# Fitting a minibinder to a MarR family regulator

A lone tyrosine stands out in this site, beside a nonpolar helical surface fringed with charged side chains. It belongs to the target, a MarR family winged helix-turn-helix transcriptional regulator from Corynebacterium.

Target sequence: MGQLTENDSRDDAQVPWLNATEQAFWRSVLAATRGVDRAIEMHLLEHSKISSADFSVLVVLSEAPQRSLRMRELCDKLTWDRSRLSHQIGRMEKRGLVEKQRSESDARGIDVAITQLGYDTIVEAAPDHVRIVRELVFDNLEGVNLDLVRSYVDRVHLAASEDCGECAGPPMPAPPAGTQ

Starting minibinder, 93 residues: SAEERRKALDEALDRMVKLIREATSSPLQSFMKAVVLQTSLSMAGVEITPEALEDIVEDYKALSPEEKAQARELLRRLRDIVEDYLRRAEEAQ

This is the structural model for those sequences.
């Protein structure tokens, strides 16, 4: 949205414009987020033949009880709307990475289970994913207070989740285990 | 330096994946896949869930006594790989 004014009269004094520092920061956040997502996507496609969306679904399912979750639970954990998740699961089922099952606890519910092919795929992809995440995100942290940055990012995530209502996401990941 | 950190990480990840191949039975291999997956996710900042830990424990319980002995040896080697990586990464800061 490049336009900040309209034909109708408006009081610019009431608009909380970003100052130069805030604009630079916001642009950097957007660029870094898109760049990291793109780089991880390309890396996964090249080395593991899966998308970032595939990877996210497989990780969550690999950690679930009996490696299966209700569609709603999976949606909540991924912070995705139902339409997006339904489409993604359909594509992954055609590729044999997951399968849909009728829920045992609710005949109208759908469970999503990871297949053996999906599980072997994530087992192979996760180590390689560490490589690209470390390179893009963590190799550039010299002199950065990671806990402070995480605290700020967590507040933004919480604020965004309260506005969404349907997208209460999981908390941000903890620092890697085994860090001193 | 960033180059040294990347080399240490590459070597650690390669060694971790090789431990799966050293598993000589299907139940042991399944156990090692689960452990290596969770170790990798943890190194990438993904918090280990109680459910994932429970799955690993159940896989271990299903192993024969001989397979459990092999699992303990492979786990020691995995720990050594991770500790060596962390030491080298800190030194290359």
């Amino acid at each position: 949205m490049g336009q900040l004014t309209e034909n109708d009269s408006r009081d610019d004094a009431q608009v909380p414009w970003l100052n130069a520092t805030e604009q630079a920061f916001w642009r950097s956040v957007l660029a870094a987020t898109r760049g990291v997502d793109r780089a991880i996507e390309m890396h996964l496609l090249e080395h593991s033949k899966i998308s970032s969306a595939d990877f996210s679904v497989l990780v969550v399912l690999s950690e679930a009880p009996q490696r299966s979750l209700r569609m709603r639970e999976l949606c909540d954990k991924l912070t995705w709307d139902r339409s997006r998740l339904s489409h993604q699961i359909g594509r992954m089922e055609k590729r044999g990475l997951v399968e849909k099952q009728r829920s045992e606890s609710d005949a109208r519910g759908i469970d999503v289970a990871i297949t053996q092919l999906g599980y072997d795929t994530i087992v192979e992809a996760a180590p390689d994913h560490v490589r690209i995440v470390r390179e893009l995100v963590f190799d550039n942290l010299e002199g950065v207070n990671l806990d402070l940055v995480r605290s700020y990012v967590d507040r933004v995530h919480l604020a965004a989740s309260e506005d969404c209502g349907e997208c209460a996401g999981p908390p941000m990941p903890a620092p890697p285990a085994g860090t001193q | 330096s960033a180059e040294e950190r990347r080399k240490a990480l590459d070597e650690a990840l390669d060694r971790m994946v090789k431990l799966i191949r050293e598993a000589t039975s299907s139940p042991l291999q399944s156990f090692m896949k689960a452990v290596v997956l969770q170790t990798s996710l943890s190194m990438a900042g993904v918090e280990i869930t109680p459910e994932a830990l429970e799955d690993i424990v159940e896989d271990y319980k299903a192993l024969s006594p001989e397979e459990k002995a092999q699992a303990r040896e492979l786990l020691r080697r995995l720990r050594d790989i991770v500790e060596d990586y962390l030491r080298r990464a800190e030194e290359a800061q």

All structures and binding effects described here come from computation rather than measurement. Each mutant is made from, and compared with, the baseline, meaning the best design so far.

## 1. L9W

Binder Leu9, in helix 1, rests against target Val130 and Arg134. If L9W were made, binding would probably be severely compromised. The mutant has no reliable bound model, so I can only infer that the indole is too bulky here.

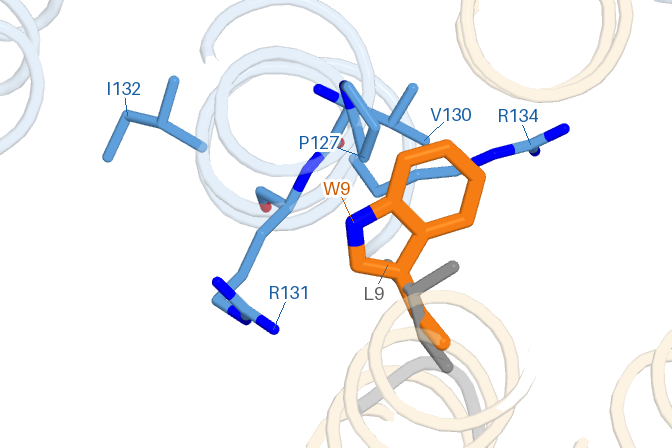
L9W overlaid on the baseline pose near target Val130 and Arg134, with the old side chain gray, the new one orange and target residues blue. The close-ups each come from a single predicted structure, whose polar contacts are dashed; the discussion ignores those that don't recur across predictions.

## 2. R6M

Binder Arg6 forms a salt bridge with target Asp139. For R6M, the predicted call is reduced binding. No convincing pose emerges, but methionine cannot pair with a carboxylate, and the lost charge is the likely cost.

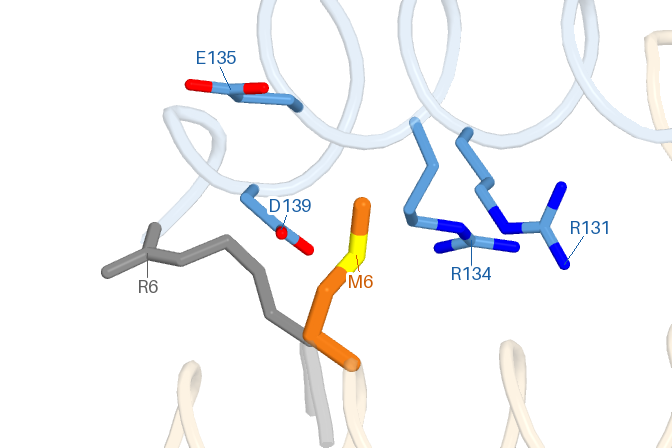
R6M with target Arg131, Arg134, Glu135 and Asp139.

## 3. D55Y

Binder Asp55, in helix 3, just grazes Ala64 in a target loop. Taken on its own, D55Y appears roughly neutral for predicted binding, and it is set aside. The tyrosine brushes target Arg67, while the backbone of binder Ala34 gains a hydrogen bond to target Tyr119. Apparently the new ring finds little to grip.

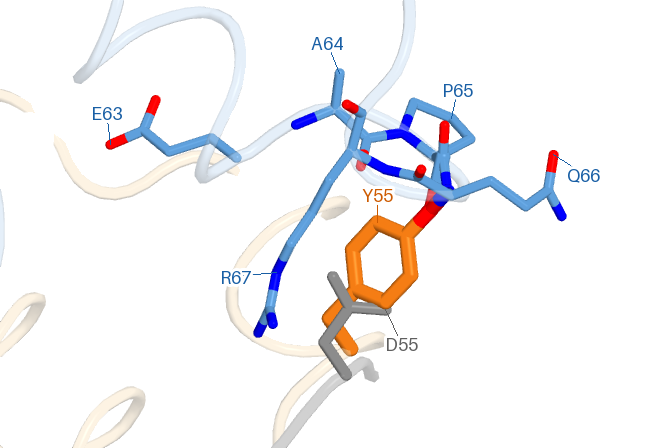
D55Y beside the target loop from Glu63 to Arg67.

## 4. L41K/Q93Y

Binder Leu41, in helix 2, sits against target Val59, Glu63 and Ala126, whereas the binder's terminal Gln93 has no lasting contact. With L41K/Q93Y, binding would probably be much weaker. The complex cannot be modelled with confidence. I suspect the cost of burying lysine among nonpolar groups, even with a glutamate nearby, but neither edit is tested alone.

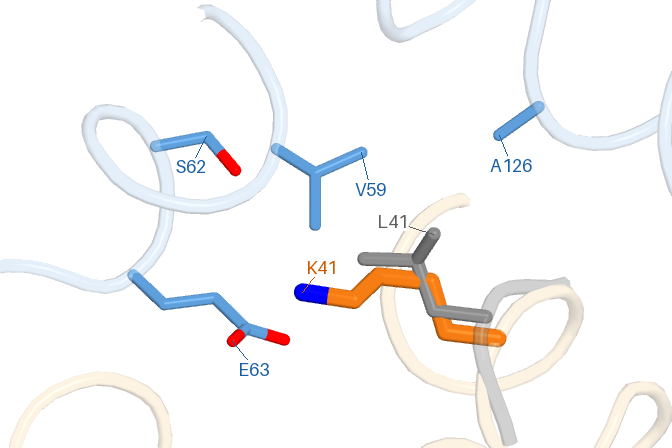
L41K overlaid on the baseline pose, with target Val59, Ser62, Glu63 and Ala126.

## 5. L13F

Binder Leu13, in helix 1, nestles against target Pro127, Val130 and Arg131. The prediction for L13F is sharply reduced binding. No dependable placement is found. Since phenylalanine is also hydrophobic, the trouble is probably shape, with a rigid ring fitting poorly where a branched chain sat.

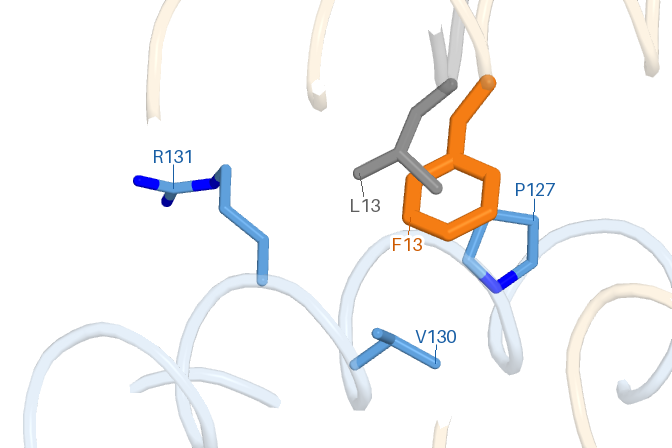
L13F with target Pro127, Val130 and Arg131.

## 6. D55N

Binder Asp55 still only skims target Ala64. By itself, D55N appears to favor binding in the model, and it joins the baseline. Asn55 hydrogen-bonds to the backbone of target Glu63 and Ala64. Further hydrogen bonds link binder Gln38 to target Glu63, the binder's Ala52 backbone to that glutamate's backbone, and the binder's Ala34 backbone to target Tyr119.

Tyrosine also removes the negative charge, without benefit, so the gain probably comes from the compact amide, which can donate hydrogen bonds where aspartate cannot.

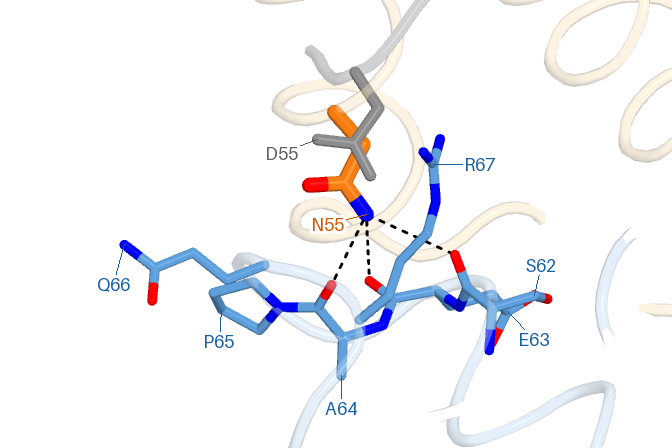
D55N beside target residues Ser62 through Arg67.

## 7. D10E

Binder Asp10 makes a salt bridge from helix 1 to target Arg131. If D10E were made, binding would probably suffer. Glu10 hardly meets the arginine, and the hydrogen bonds from binder Gln38 and Asn55 to target Glu63 disappear, as does that from binder Ala34 to target Tyr119. The charge is unchanged, which suggests that the extra methylene spoils the pairing geometry.

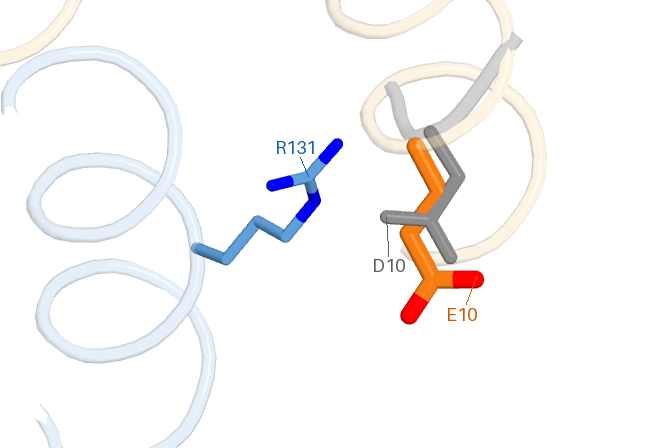
D10E with target Arg131.

## 8. A34I

Binder Ala34, in helix 2, hydrogen-bonds through its backbone to target Tyr119. The predicted call on A34I is a large loss of binding. There is no trustworthy pose to inspect, though a larger side chain plausibly keeps the helix from approaching closely.

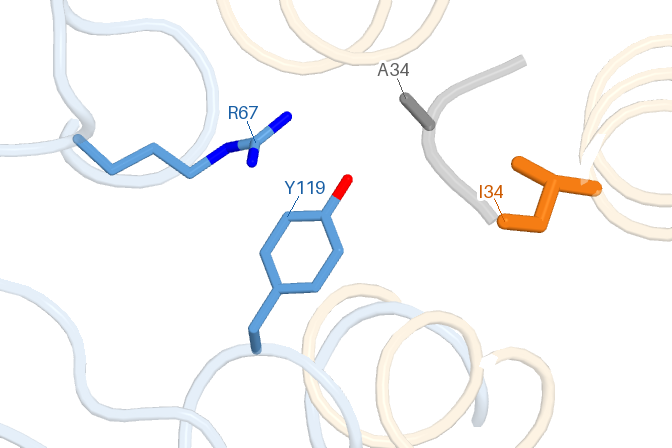
A34I overlaid on the baseline pose, with target Arg67 and Tyr119.

## 9. S30Q/M43L

In binder helix 2, Ser30 has no persistent partner and Met43 leans on target Val130. Taken as a pair, S30Q/M43L appears to favor modelled binding, and both edits are carried forward. Gln30 hydrogen-bonds to target Gln116 and lies against Tyr119, while Leu43 keeps the Val130 contact. Binder Ala34 loses its hydrogen bond. Glutamine's longer reach is an attractive explanation, but leucine may also fit better, and the credit cannot be divided.

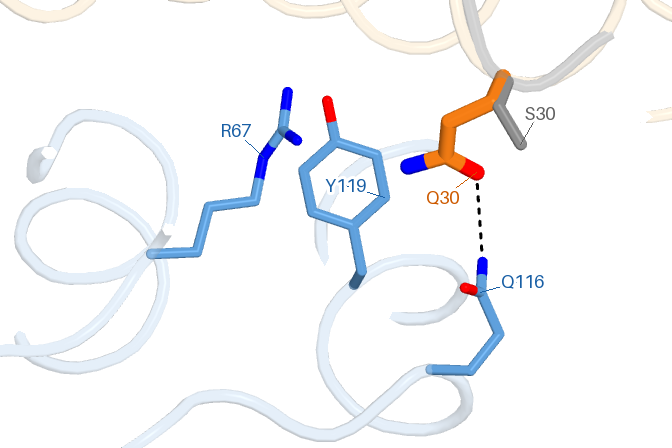
S30Q with target Arg67, Gln116 and Tyr119.

## 10. E51M

Binder Glu51, in helix 3, lies against target Pro65. Were E51M made, binding would probably be compromised. Methionine touches the same proline and no other contact changes, so the contacts leave this loss unexplained.

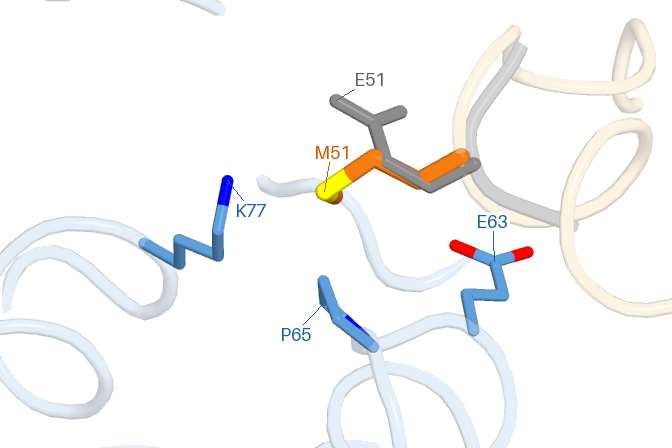
E51M with target Glu63, Pro65 and Lys77.

## 11. A69E

Binder Ala69, in helix 4, makes no regular contact with the target. The prediction for A69E is essentially unchanged binding, and the baseline stays. Glutamate finds no partner either, presumably because it lies too far from the interface.

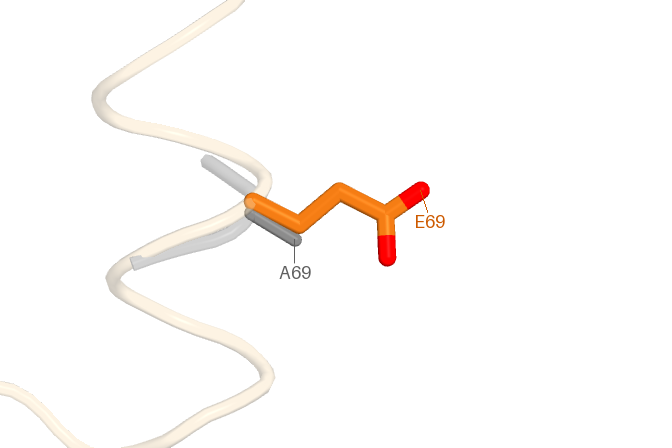
A69E, with no target residue near enough to draw.

## 12. Q30N/D59K

Binder Gln30 engages target Gln116 and Tyr119, and binder Asp59, in helix 3, forms a salt bridge with target Arg67. Taken together, Q30N/D59K appears to strongly disfavor predicted binding. The shorter Asn30 scarcely reaches Gln116, and Lys59 puts a positive charge beside Arg67.

Binder Lys33 and Ala34 gain contacts with target Tyr119, but binder Ala52 and Asn55 lose hydrogen bonds to the target backbone at Glu63 and Ala64. Lost reach and repulsion could both contribute.

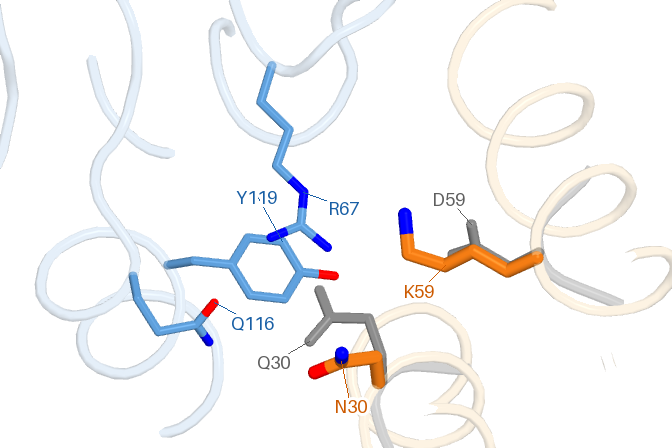
Q30N/D59K with target Arg67, Gln116 and Tyr119.

## 13. L9G/A52R

Binder Leu9 covers target Val130 and Arg134, while binder Ala52 touches target Glu63 and shares a backbone hydrogen bond with it. If L9G/A52R were made, binding would probably fall steeply. Gly9 loses contact with the target, Arg52 trades the hydrogen bond for a salt bridge to Glu63, and binder Asp10 gains packing against target Arg131. Glycine removes hydrophobic surface and may loosen helix 1, though the arginine could share the blame.

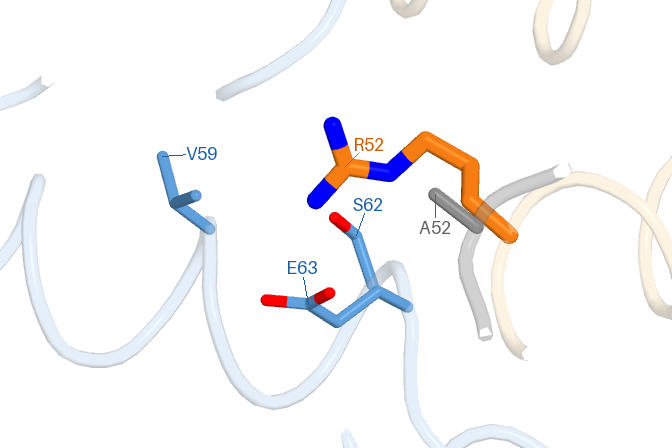
A52R with target Val59, Ser62 and Glu63.

## 14. A34K

In this baseline, binder Ala34 lightly brushes target Arg67 and Tyr119. For A34K, the predicted call is greatly reduced binding. Lysine lies against Tyr119 but brings its charge close to Arg67. Binder Gln30 and Leu41 lose their packing against target Tyr119 and Ala126, respectively, and binder Ala52 loses its backbone hydrogen bond, although binder Tyr85 gains a hydrogen bond to target Arg134. Uncharged isoleucine also fares badly here, so crowding is the likely common cause, perhaps worsened by repulsion.

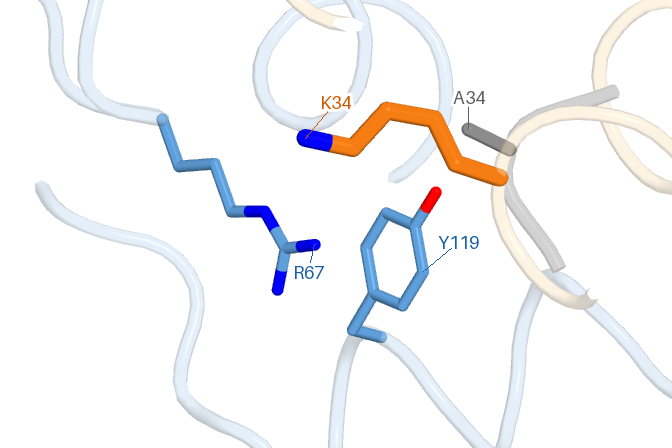
A34K with target Arg67 and Tyr119.

## 15. V46R

Binder Val46, in the loop between helices 2 and 3, has no stable target contact. On its own, V46R appears to favor computed binding, and it is kept. Arg46 lies against target Val59 and Glu63 and forms a salt bridge with the latter. Its length probably lets it reach the glutamate from the loop while leaving binder Leu41 and Ala52 in place.

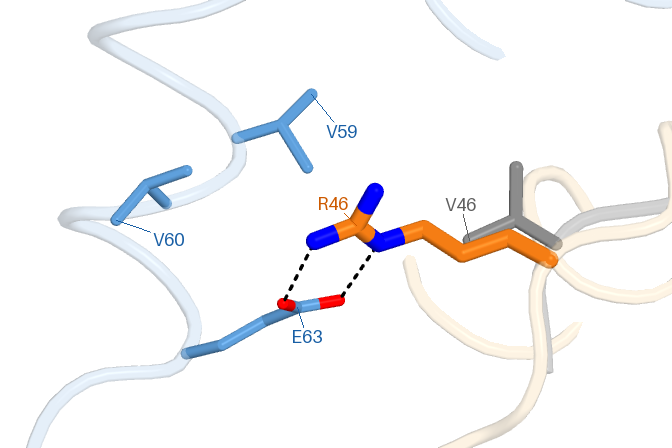
V46R with target Val59, Val60 and Glu63.

## What this target wants

The best design carries S30Q/M43L/V46R/D55N. Its interface is confidently modelled, and it is predicted to bind far better than the starting design.

Final sequence: SAEERRKALDEALDRMVKLIREATSSPLQQFMKAVVLQTSLSLAGREITPEALENIVEDYKALSPEEKAQARELLRRLRDIVEDYLRRAEEAQ

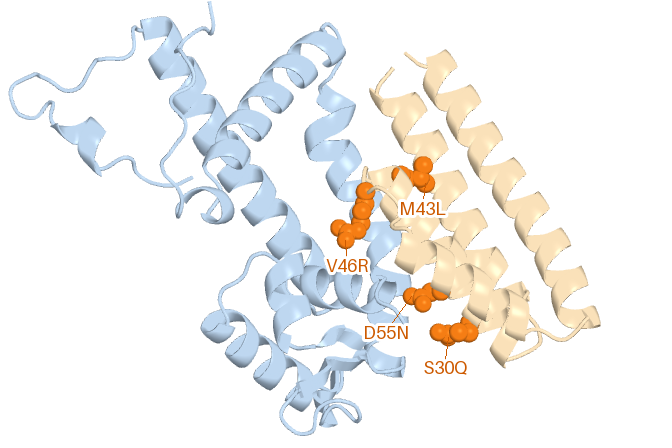
The final complex, with the target pale blue, the binder pale orange and the side chains changed by S30Q/M43L/V46R/D55N as orange spheres.

The predictions favor an aliphatic core. Binder Leu9 and Leu13 cover the patch around target Val130, joined by Leu43 and Ala44. Binder Leu37, never varied, meets target Tyr119, Ile122 and Val123, while binder Leu41 spans target Val59 and Ala126.

Around this core, they favor complementary charges of suitable length: binder Arg6, Asp10, Arg46 and Asp59 face target Asp139, Arg131, Glu63 and Arg67, respectively. Amides suit the edges, with binder Asn55 bonding to the target loop's backbone and binder Gln30, favored together with Leu43, reaching target Gln116. Glutamate is preferred to methionine at binder position 51, for unclear reasons.

On the binder, the predictions argue against aromatic rings at positions 9 and 13, bulk at 34, a lost charge at 6 and a longer acid at 10. Glycine at 9, asparagine at 30, arginine at 52 and lysine at 41 or 59 also look unfavorable, though that evidence comes only from paired edits.